# Fitting a minibinder to ATP synthase subunit delta

The binder covered a mostly helical surface of ATP synthase F1 subunit delta from Stomatobaculum, where leucines and aromatic rings lay beside a run of acidic side chains.

Target sequence: MMRAAELYGESLYDLAAEEKQEQDILTEMQGVGTLLRENPKYAALLSEPSIPKEKRLELLDQAFRGEIRPYLLNFLKLITERGLLFQYAGMCRAFERRYNETHNIAVALVRTAAALDESEKTKLREALEKQSGKQVVLNEQVDASLLGGIVVEMDGKTLDGSVAGRLLAIRKKVEEIVL

Starting minibinder, 71 residues: MSDDEEFEEELEEAEEEFEEEFEEATNPESFRLALRIVLRQIQSRFEDDPEKQDEIEELLEKWEERFEEAQ

This is the structural model for those sequences.
């Protein structure tokens, strides 16, 4: 039995992919998600039971008509009518999972003691792509509690910081010598 | 009950929901989305059966065309 977030997110993905809009809609879904998180009073109005449905749909039009694709706006209206807006984040995750699966993309969750520069990001991404055979997107987080190490999680596996860190450190050390 | 009998029964139930969605939808895009939501579990359960997936797509096209003609 599939959960509602999966039913809605996967159905939107299938329609978006048929129209070749899945990349644009993913970007817009993430933007809407950010807007809802940053504007909690607005989000609360959309889910408020004492506000008539027609008014809540009008609030969506006021914010998004002409700013996002009609498929996404109609999707937001549908889930608002059905009282499912609280599951929107889950619907986005379901959409993104299908996008990544269809496009052979792996997301690497990367935690480091200090932010990686662009050269280090490129080297890490390329190493992970070679190892996995997939396109890799880095999702970085700085965690000062790590004592100079790096932790990478990808495809449900955690690479110990010693493996990823050695790859980055060896290349950096060689580059410094050759300067 | 065989997979074929189960599939046909689920499609029949889905068409009852399609009638409700047909009456509620305000535009073709919303109708199309609603239909796919109704069928999503059936599509997933029979994903390895190309003939059944073809039947699902034919059903979707039939109802989408019916809705657009009624506009």
């Amino acid at each position: 039995m599939m959960r509602a977030a999966e039913l809605y997110g996967e159905s939107l993905y299938d329609l978006a992919a048929e129209e070749k809009q899945e990349q644009d809609i993913l970007t817009e879904m993430q933007g809407v998600g950010t807007l809802l998180r940053e504007n909690p009073k607005y989000a609360a109005l959309l889910s408020e039971p004492s506000i008539p449905k027609e008014k809540r749909l009008e609030l969506l039009d006021q914010a998004f008509r002409g700013e996002i694709r009609p498929y996404l706006l109609n999707f937001l209206k549908l889930i608002t009518e059905r009282g499912l807006l609280f599951q929107y984040a889950g619907m986005c995750r379901a959409f993104e999972r299908r996008y990544n699966e269809t496009h052979n993309i792996a997301v690497a969750l990367v935690r480091t003691a200090a932010a990686l520069d662009e050269s280090e990001k490129t080297k890490l991404r390329e190493a992970l792509e070679k190892q996995s055979g997939k396109q890799v997107v880095l999702n970085e987080q700085v965690d000062a509690s790590l004592l100079g190490g790096i932790v990478v999680e990808m495809d449900g596996k955690t690479l110990d910081g010693s493996v990823a860190g050695r790859l980055l450190a060896i290349r950096k050390k060689v580059e410094e010598i050759v300067l | 009950m065989s997979d074929d009998e189960e599939f046909e029964e689920e499609l029949e139930e889905a068409e009852e929901e399609f009638e409700e969605e047909f009456e509620e939808a305000t535009n073709p895009e919303s109708f199309r989305l609603a239909l796919r939501i109704v069928l999503r579990q059936i599509q997933s359960r029979f994903e390895d059966d190309p003939e059944k997936q073809d039947e699902i797509e034919e059903l979707l096209e039939k109802w989408e065309e019916r809705f657009e003609e009624a506009q």

Binder helix 2 made most of the contacts. Its L33 and I37 met the hydrophobic patch of target Y8, L15, F75 and L78, while its R36 and R40 paired with the acidic strip of target E10, D14 and E18. The starting design served as the first lead. Every structure and binding outcome here is a computed prediction, not a measurement.

## 1. E29R/R40E

If E29R/R40E went ahead, the current lead was predicted to remain by far the better binder. No reliable complex emerged. E29 had hydrogen-bonded to target N74, and R40 had formed salt bridges with target E10 and D14. Glutamate beside those acids probably caused repulsion, although neither charge reversal was tested alone.

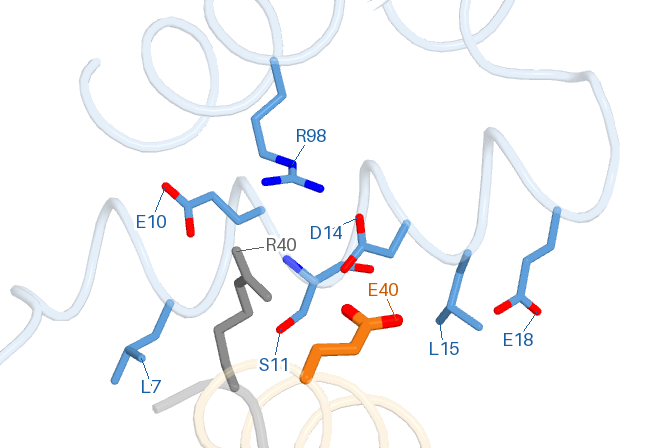
R40E overlaid on the earlier pose near target E10 and D14, with the old side chain gray, the new one orange and target residues blue. Dashes in these pictures mark polar contacts in a single prediction; the description keeps to bonds found in a majority of the models.

## 2. N27Y/S30H

With N27Y/S30H, predicted binding appeared greatly diminished. Loop residue N27 and helix 2 residue S30 had only grazed target N74. The variant could not be placed with confidence, perhaps because the rings needed more room than this edge offered.

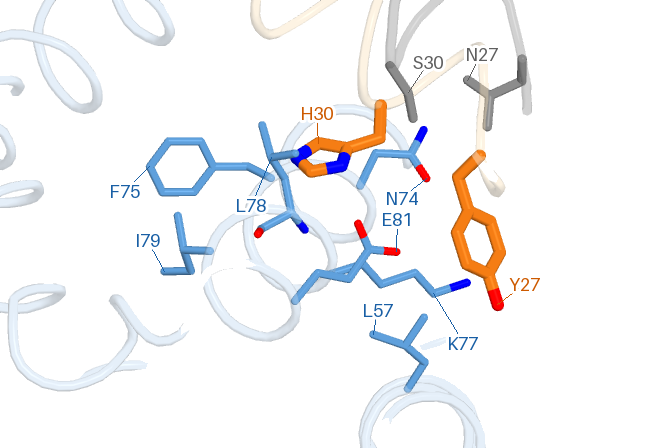
N27Y/S30H overlaid on the earlier pose near target N74 and L78.

## 3. R40K/K62E

The modeled complex suggested that R40K/K62E left binding about the same. Lysine kept arginine's salt bridges to target E10 and D14, implying that either positive side chain could serve. Position 62, on helix 3, made no lasting contact in either form. The current lead was retained.

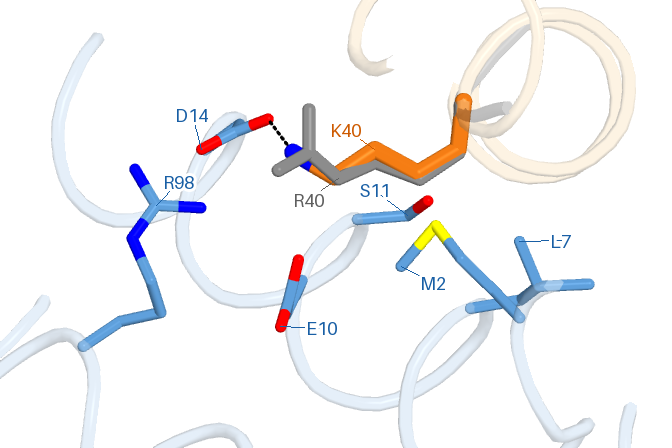
R40K beside target E10 and D14.

## 4. L33Y/R40I

Much weaker binding was computed for L33Y/R40I, with no dependable binding arrangement. L33 had nestled against target S11, L15, F75 and L78, where tyrosine may have been too bulky. Isoleucine at position 40 also had no charge to offer the acidic strip.

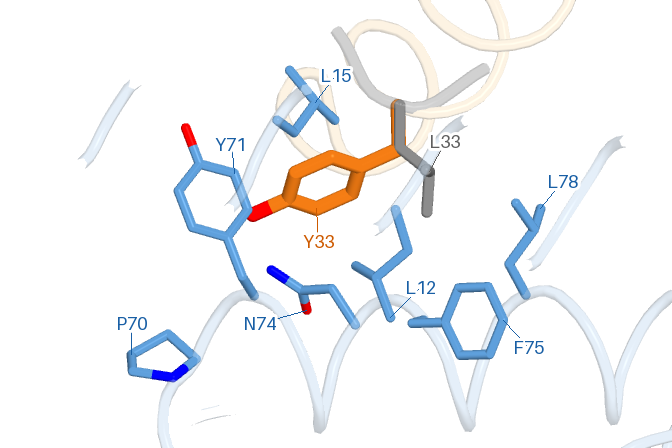
L33Y overlaid on the earlier pose near target L15, F75 and L78.

## 5. R36Q/I37L

Had R36Q/I37L been adopted, binding was expected to fall far below the current lead's. R36 had paired with target E18, and I37 had rested against target Y8. The variant's placement was uncertain, leaving the effects of lost charge and altered branching unresolved.

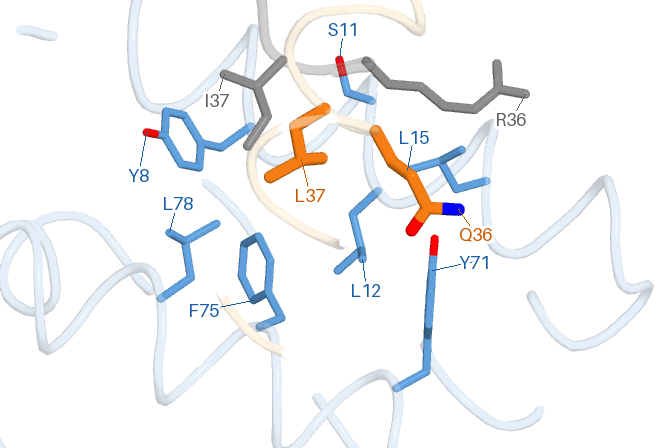
R36Q/I37L near target Y8, S11 and L15.

## 6. L33V/I37V

In the presence of L33V/I37V, predicted binding appeared enhanced. V33 kept target L15, F75 and L78 while releasing S11. V37 kept target Y8, added L7 and made a backbone hydrogen bond to S11. The smaller hydrophobic side chains may have seated helix 2 better, despite the loss of binder R32's hydrogen bond to target Y71. This variant became the current lead.

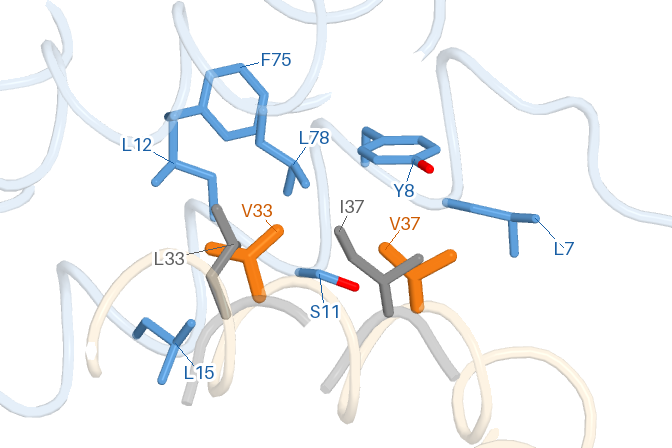
L33V/I37V against target L7, Y8, L15, F75 and L78.

## 7. Q41H/L60R

Modeling suggested that Q41H/L60R greatly loosened binding relative to the current lead. Position 41 traded target M2 for L7, while R60, like the leucine before it, found no stable partner. Binder E64 replaced E57 near the like-charged target E18. These modest shifts did not explain so large a loss.

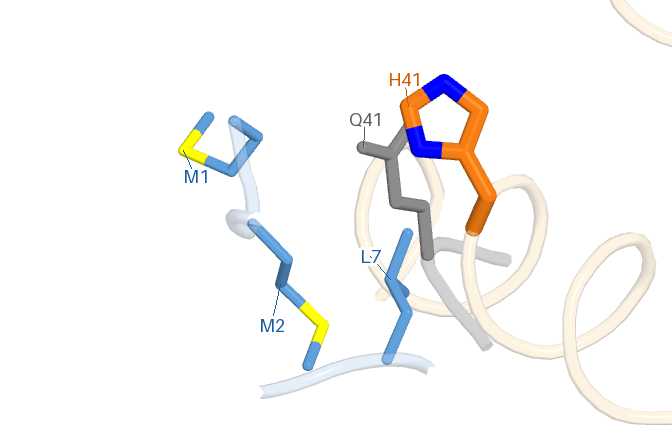
Q41H near target M1, M2 and L7.

## 8. R36H/R40L

For R36H/R40L, the computation gave far weaker binding and no trustworthy complex. The arginines had formed salt bridges with target E18 and D14, respectively. Mostly neutral histidine and nonpolar leucine probably left the acidic strip without a countercharge.

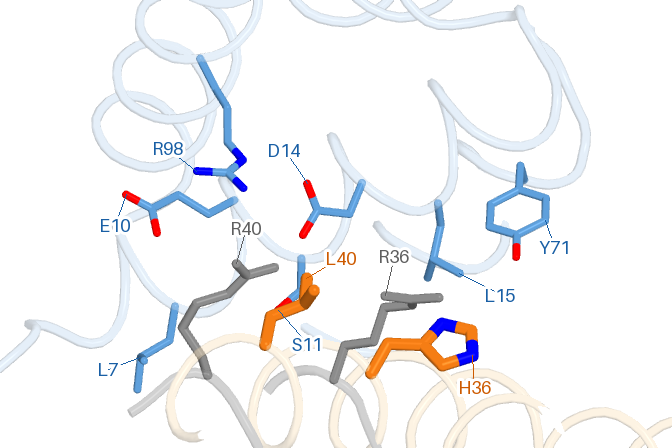
R36H/R40L overlaid on the earlier pose near target E10, D14 and L15.

## 9. R36M/L60R

If R36M/L60R went ahead, the current lead was predicted to be outperformed. M36 preserved the packing against target S11 and L15, while the salt bridge to target E18 passed from R36 to R60 on helix 3. R60 had made no such bridge in variant 7, so removing R36 may have opened the way. Both substitutions were carried forward.

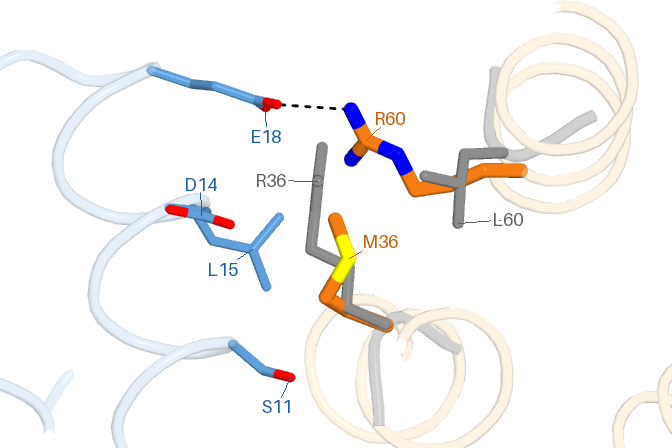
R36M/L60R beside target S11, L15 and E18.

## 10. E19Q/Q41H

With E19Q/Q41H, modeled binding appeared diminished. H41 lost glutamine's contact with target L7, and binder R40 lost its salt bridge to target E10. Position 19 had no steady partner before or after, making histidine the likelier cause, though an unproven one.

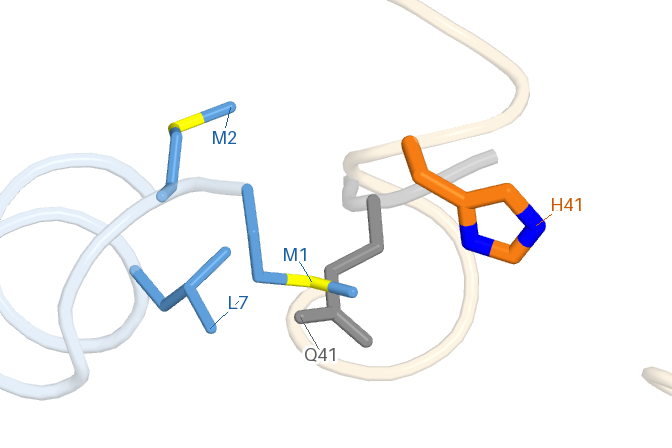
Q41H alongside target M1, M2 and L7.

## 11. L39M/R40K

The modeled complex suggested that L39M/R40K tightened binding. K40 kept the salt bridge to target D14 and lay against E10 and S11, giving up the E10 bridge and contact with M2 and L7. Binder S44 reached target M2, R60 lost its bridge, and position 39 stayed off the interface.

Variant 3 had shown no gain with R40K, and these contacts did not clearly explain the difference. The pair entered the current lead.

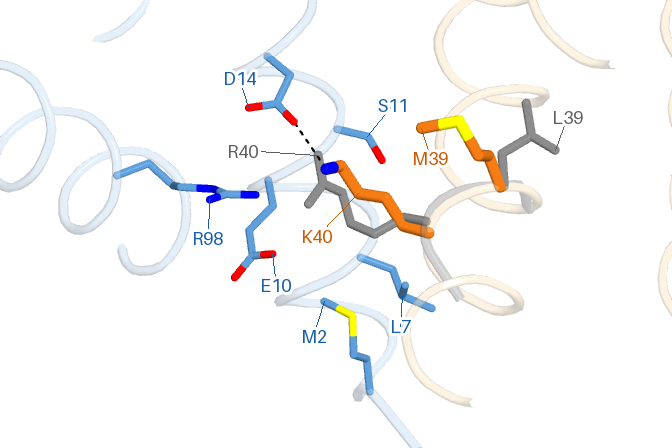
L39M/R40K with target E10, S11 and D14.

## 12. E24K/E29P

Far weaker binding was computed for E24K/E29P, and the binder's position was unresolved. E24 had made no lasting contact, whereas E29 had leaned on target Y71 and hydrogen-bonded to N74. Proline's side chain cannot form that bond, which plausibly contributed.

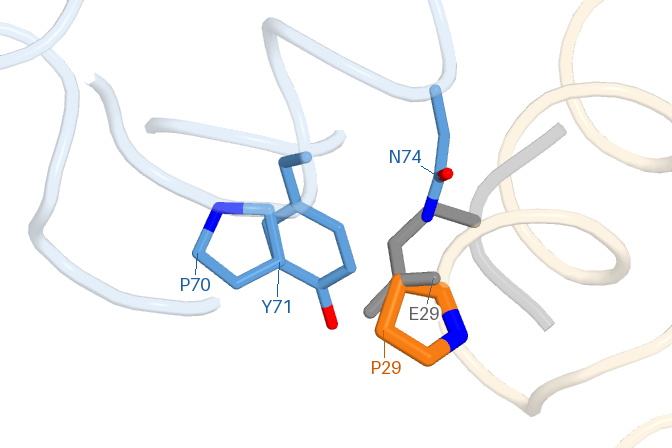
E29P near target P70, Y71 and N74.

## 13. P28D/E29P

Had P28D/E29P been adopted, binding was expected to trail the current lead's by a wide margin. No convincing complex formed. P28 had not engaged the target, so moving proline one place along probably cost E29's interactions or disturbed the start of helix 2.

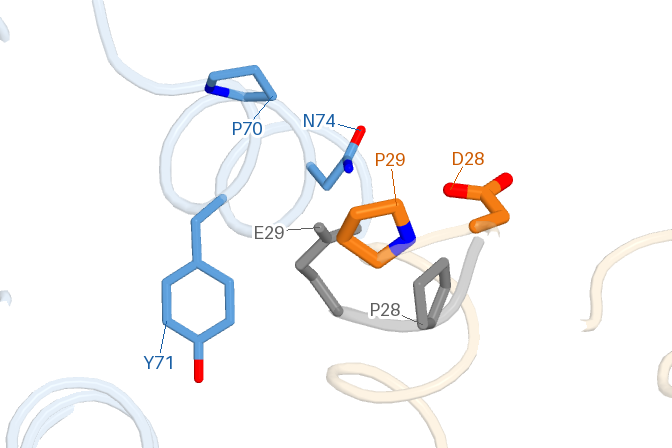
P28D/E29P near target Y71 and N74.

## 14. S30A/I56A

In the presence of S30A/I56A, predicted binding appeared reduced. S30 had sat against target L78, whereas alanine only brushed L78 and N74. Position 56 remained outside the interface, although shrinking it could have affected the binder's own packing.

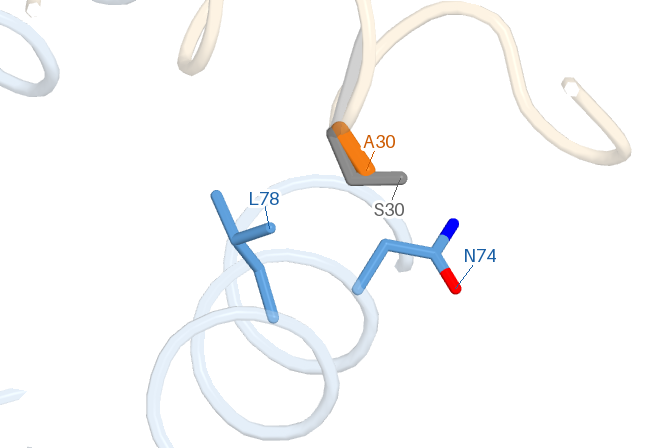
S30A beside target N74 and L78.

## 15. E29P/S30A

Modeling suggested that E29P/S30A loosened binding sharply. P29 touched target N74 but lost the hydrogen bond and the Y71 contact, while A30 scarcely reached target L78. New salt bridges from binder R32 and R60 to target E18 apparently could not compensate, and binder E64 also approached that acid.

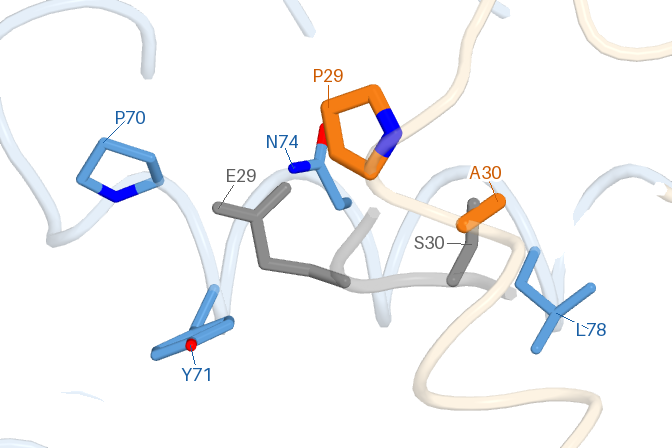
E29P/S30A near target Y71, N74 and L78.

## 16. S30A/K62R

For S30A/K62R, computed binding was much weaker. Contact with target L78 again faded, position 62 stayed unengaged, and R60 regained target E18. The recurring losses with S30A pointed to a preference for serine, but the contacts did not account for the size of this one.

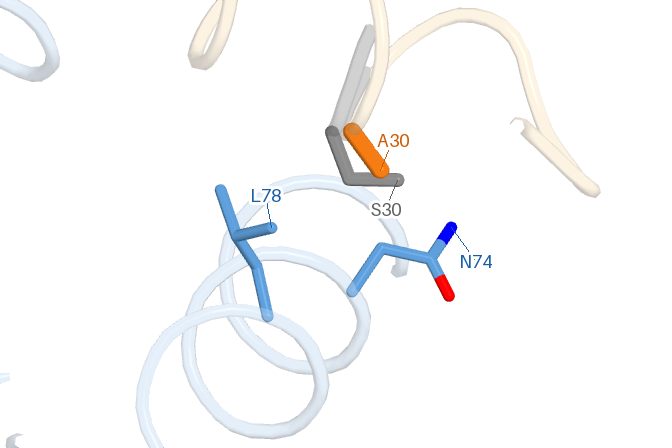
S30A with target N74 and L78.

## 17. R32Y/Q41F

If R32Y/Q41F went ahead, the current lead was predicted to remain much the stronger binder. R32 had lain against target L15, and Q41 against target L7. Rigid rings may have fitted poorly where flexible side chains had served, but the complex was too uncertain to tell.

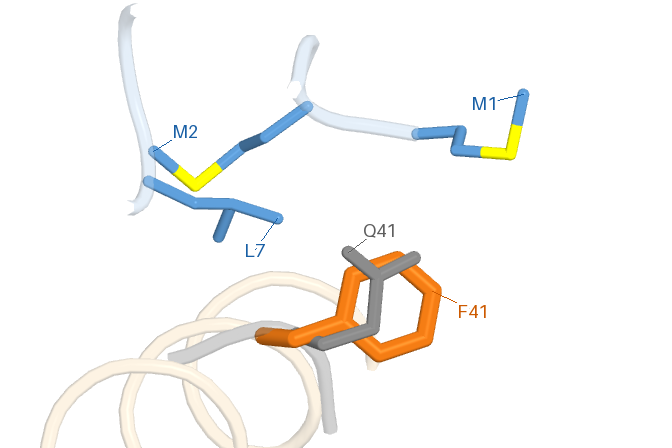
Q41F overlaid on the earlier pose near target M2 and L7.

## 18. A34F/V37S

With A34F/V37S, modeled binding appeared greatly diminished. F34 pressed against target R82, which alanine had only skimmed. S37 retained valine's contacts and added a hydrogen bond to target S11. The added contacts did not explain the loss; burying a polar group beside target L7 and Y8, or crowding at position 34, may have been costly.

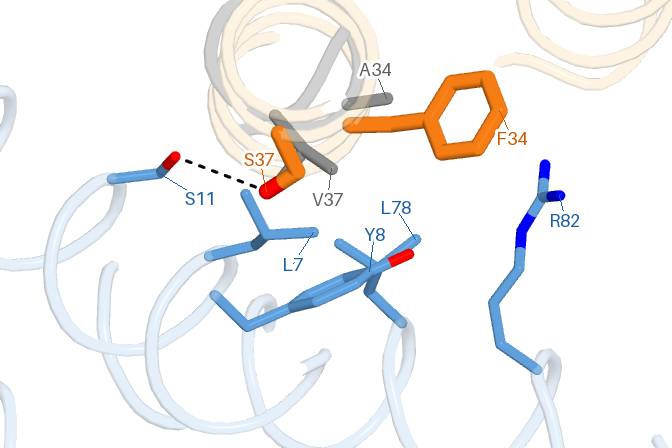
A34F/V37S near target Y8, S11 and R82.

## What the target wants from a binder

The best design was variant 11, carrying L33V/R36M/I37V/L39M/R40K/L60R. It had a confidently modeled interface and was predicted to bind far better than the starting design.

Final sequence: MSDDEEFEEELEEAEEEFEEEFEEATNPESFRVALMVVMKQIQSRFEDDPEKQDEIEELREKWEERFEEAQ

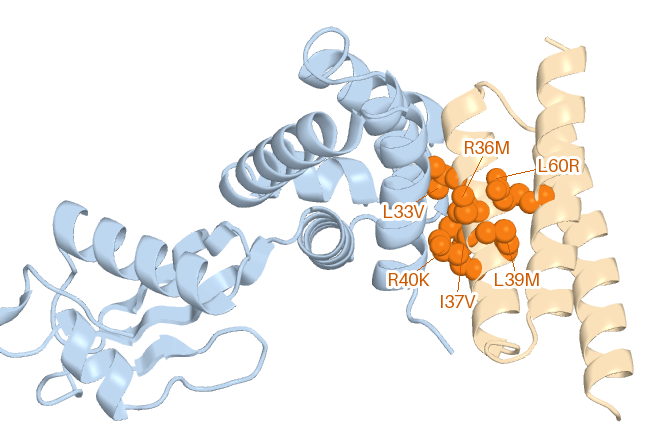
The whole final complex, with the target pale blue, the binder pale orange and side chains that differ from the start as orange spheres.

The predictions favored an interface carried by helix 2, with compact hydrophobic valines at binder positions 33 and 37 covering target L7, Y8, L15, F75 and L78. They favored a positive side chain at 40, facing target D14, and methionine at 36 against target S11 and L15 when introduced with R60.

At the edges, they favored keeping the binder's polar residues: N27 and E29 at target N74, S30 at target L78, and Q41 at target L7. Binder E21 paired with target R82 but was never varied.

They disfavored variants that removed the positive charge at 40, introduced aromatic rings along the contact face, or placed proline at 29, alanine at 30 or serine at 37. Because substitutions always came in pairs, each single-position preference remains an inference.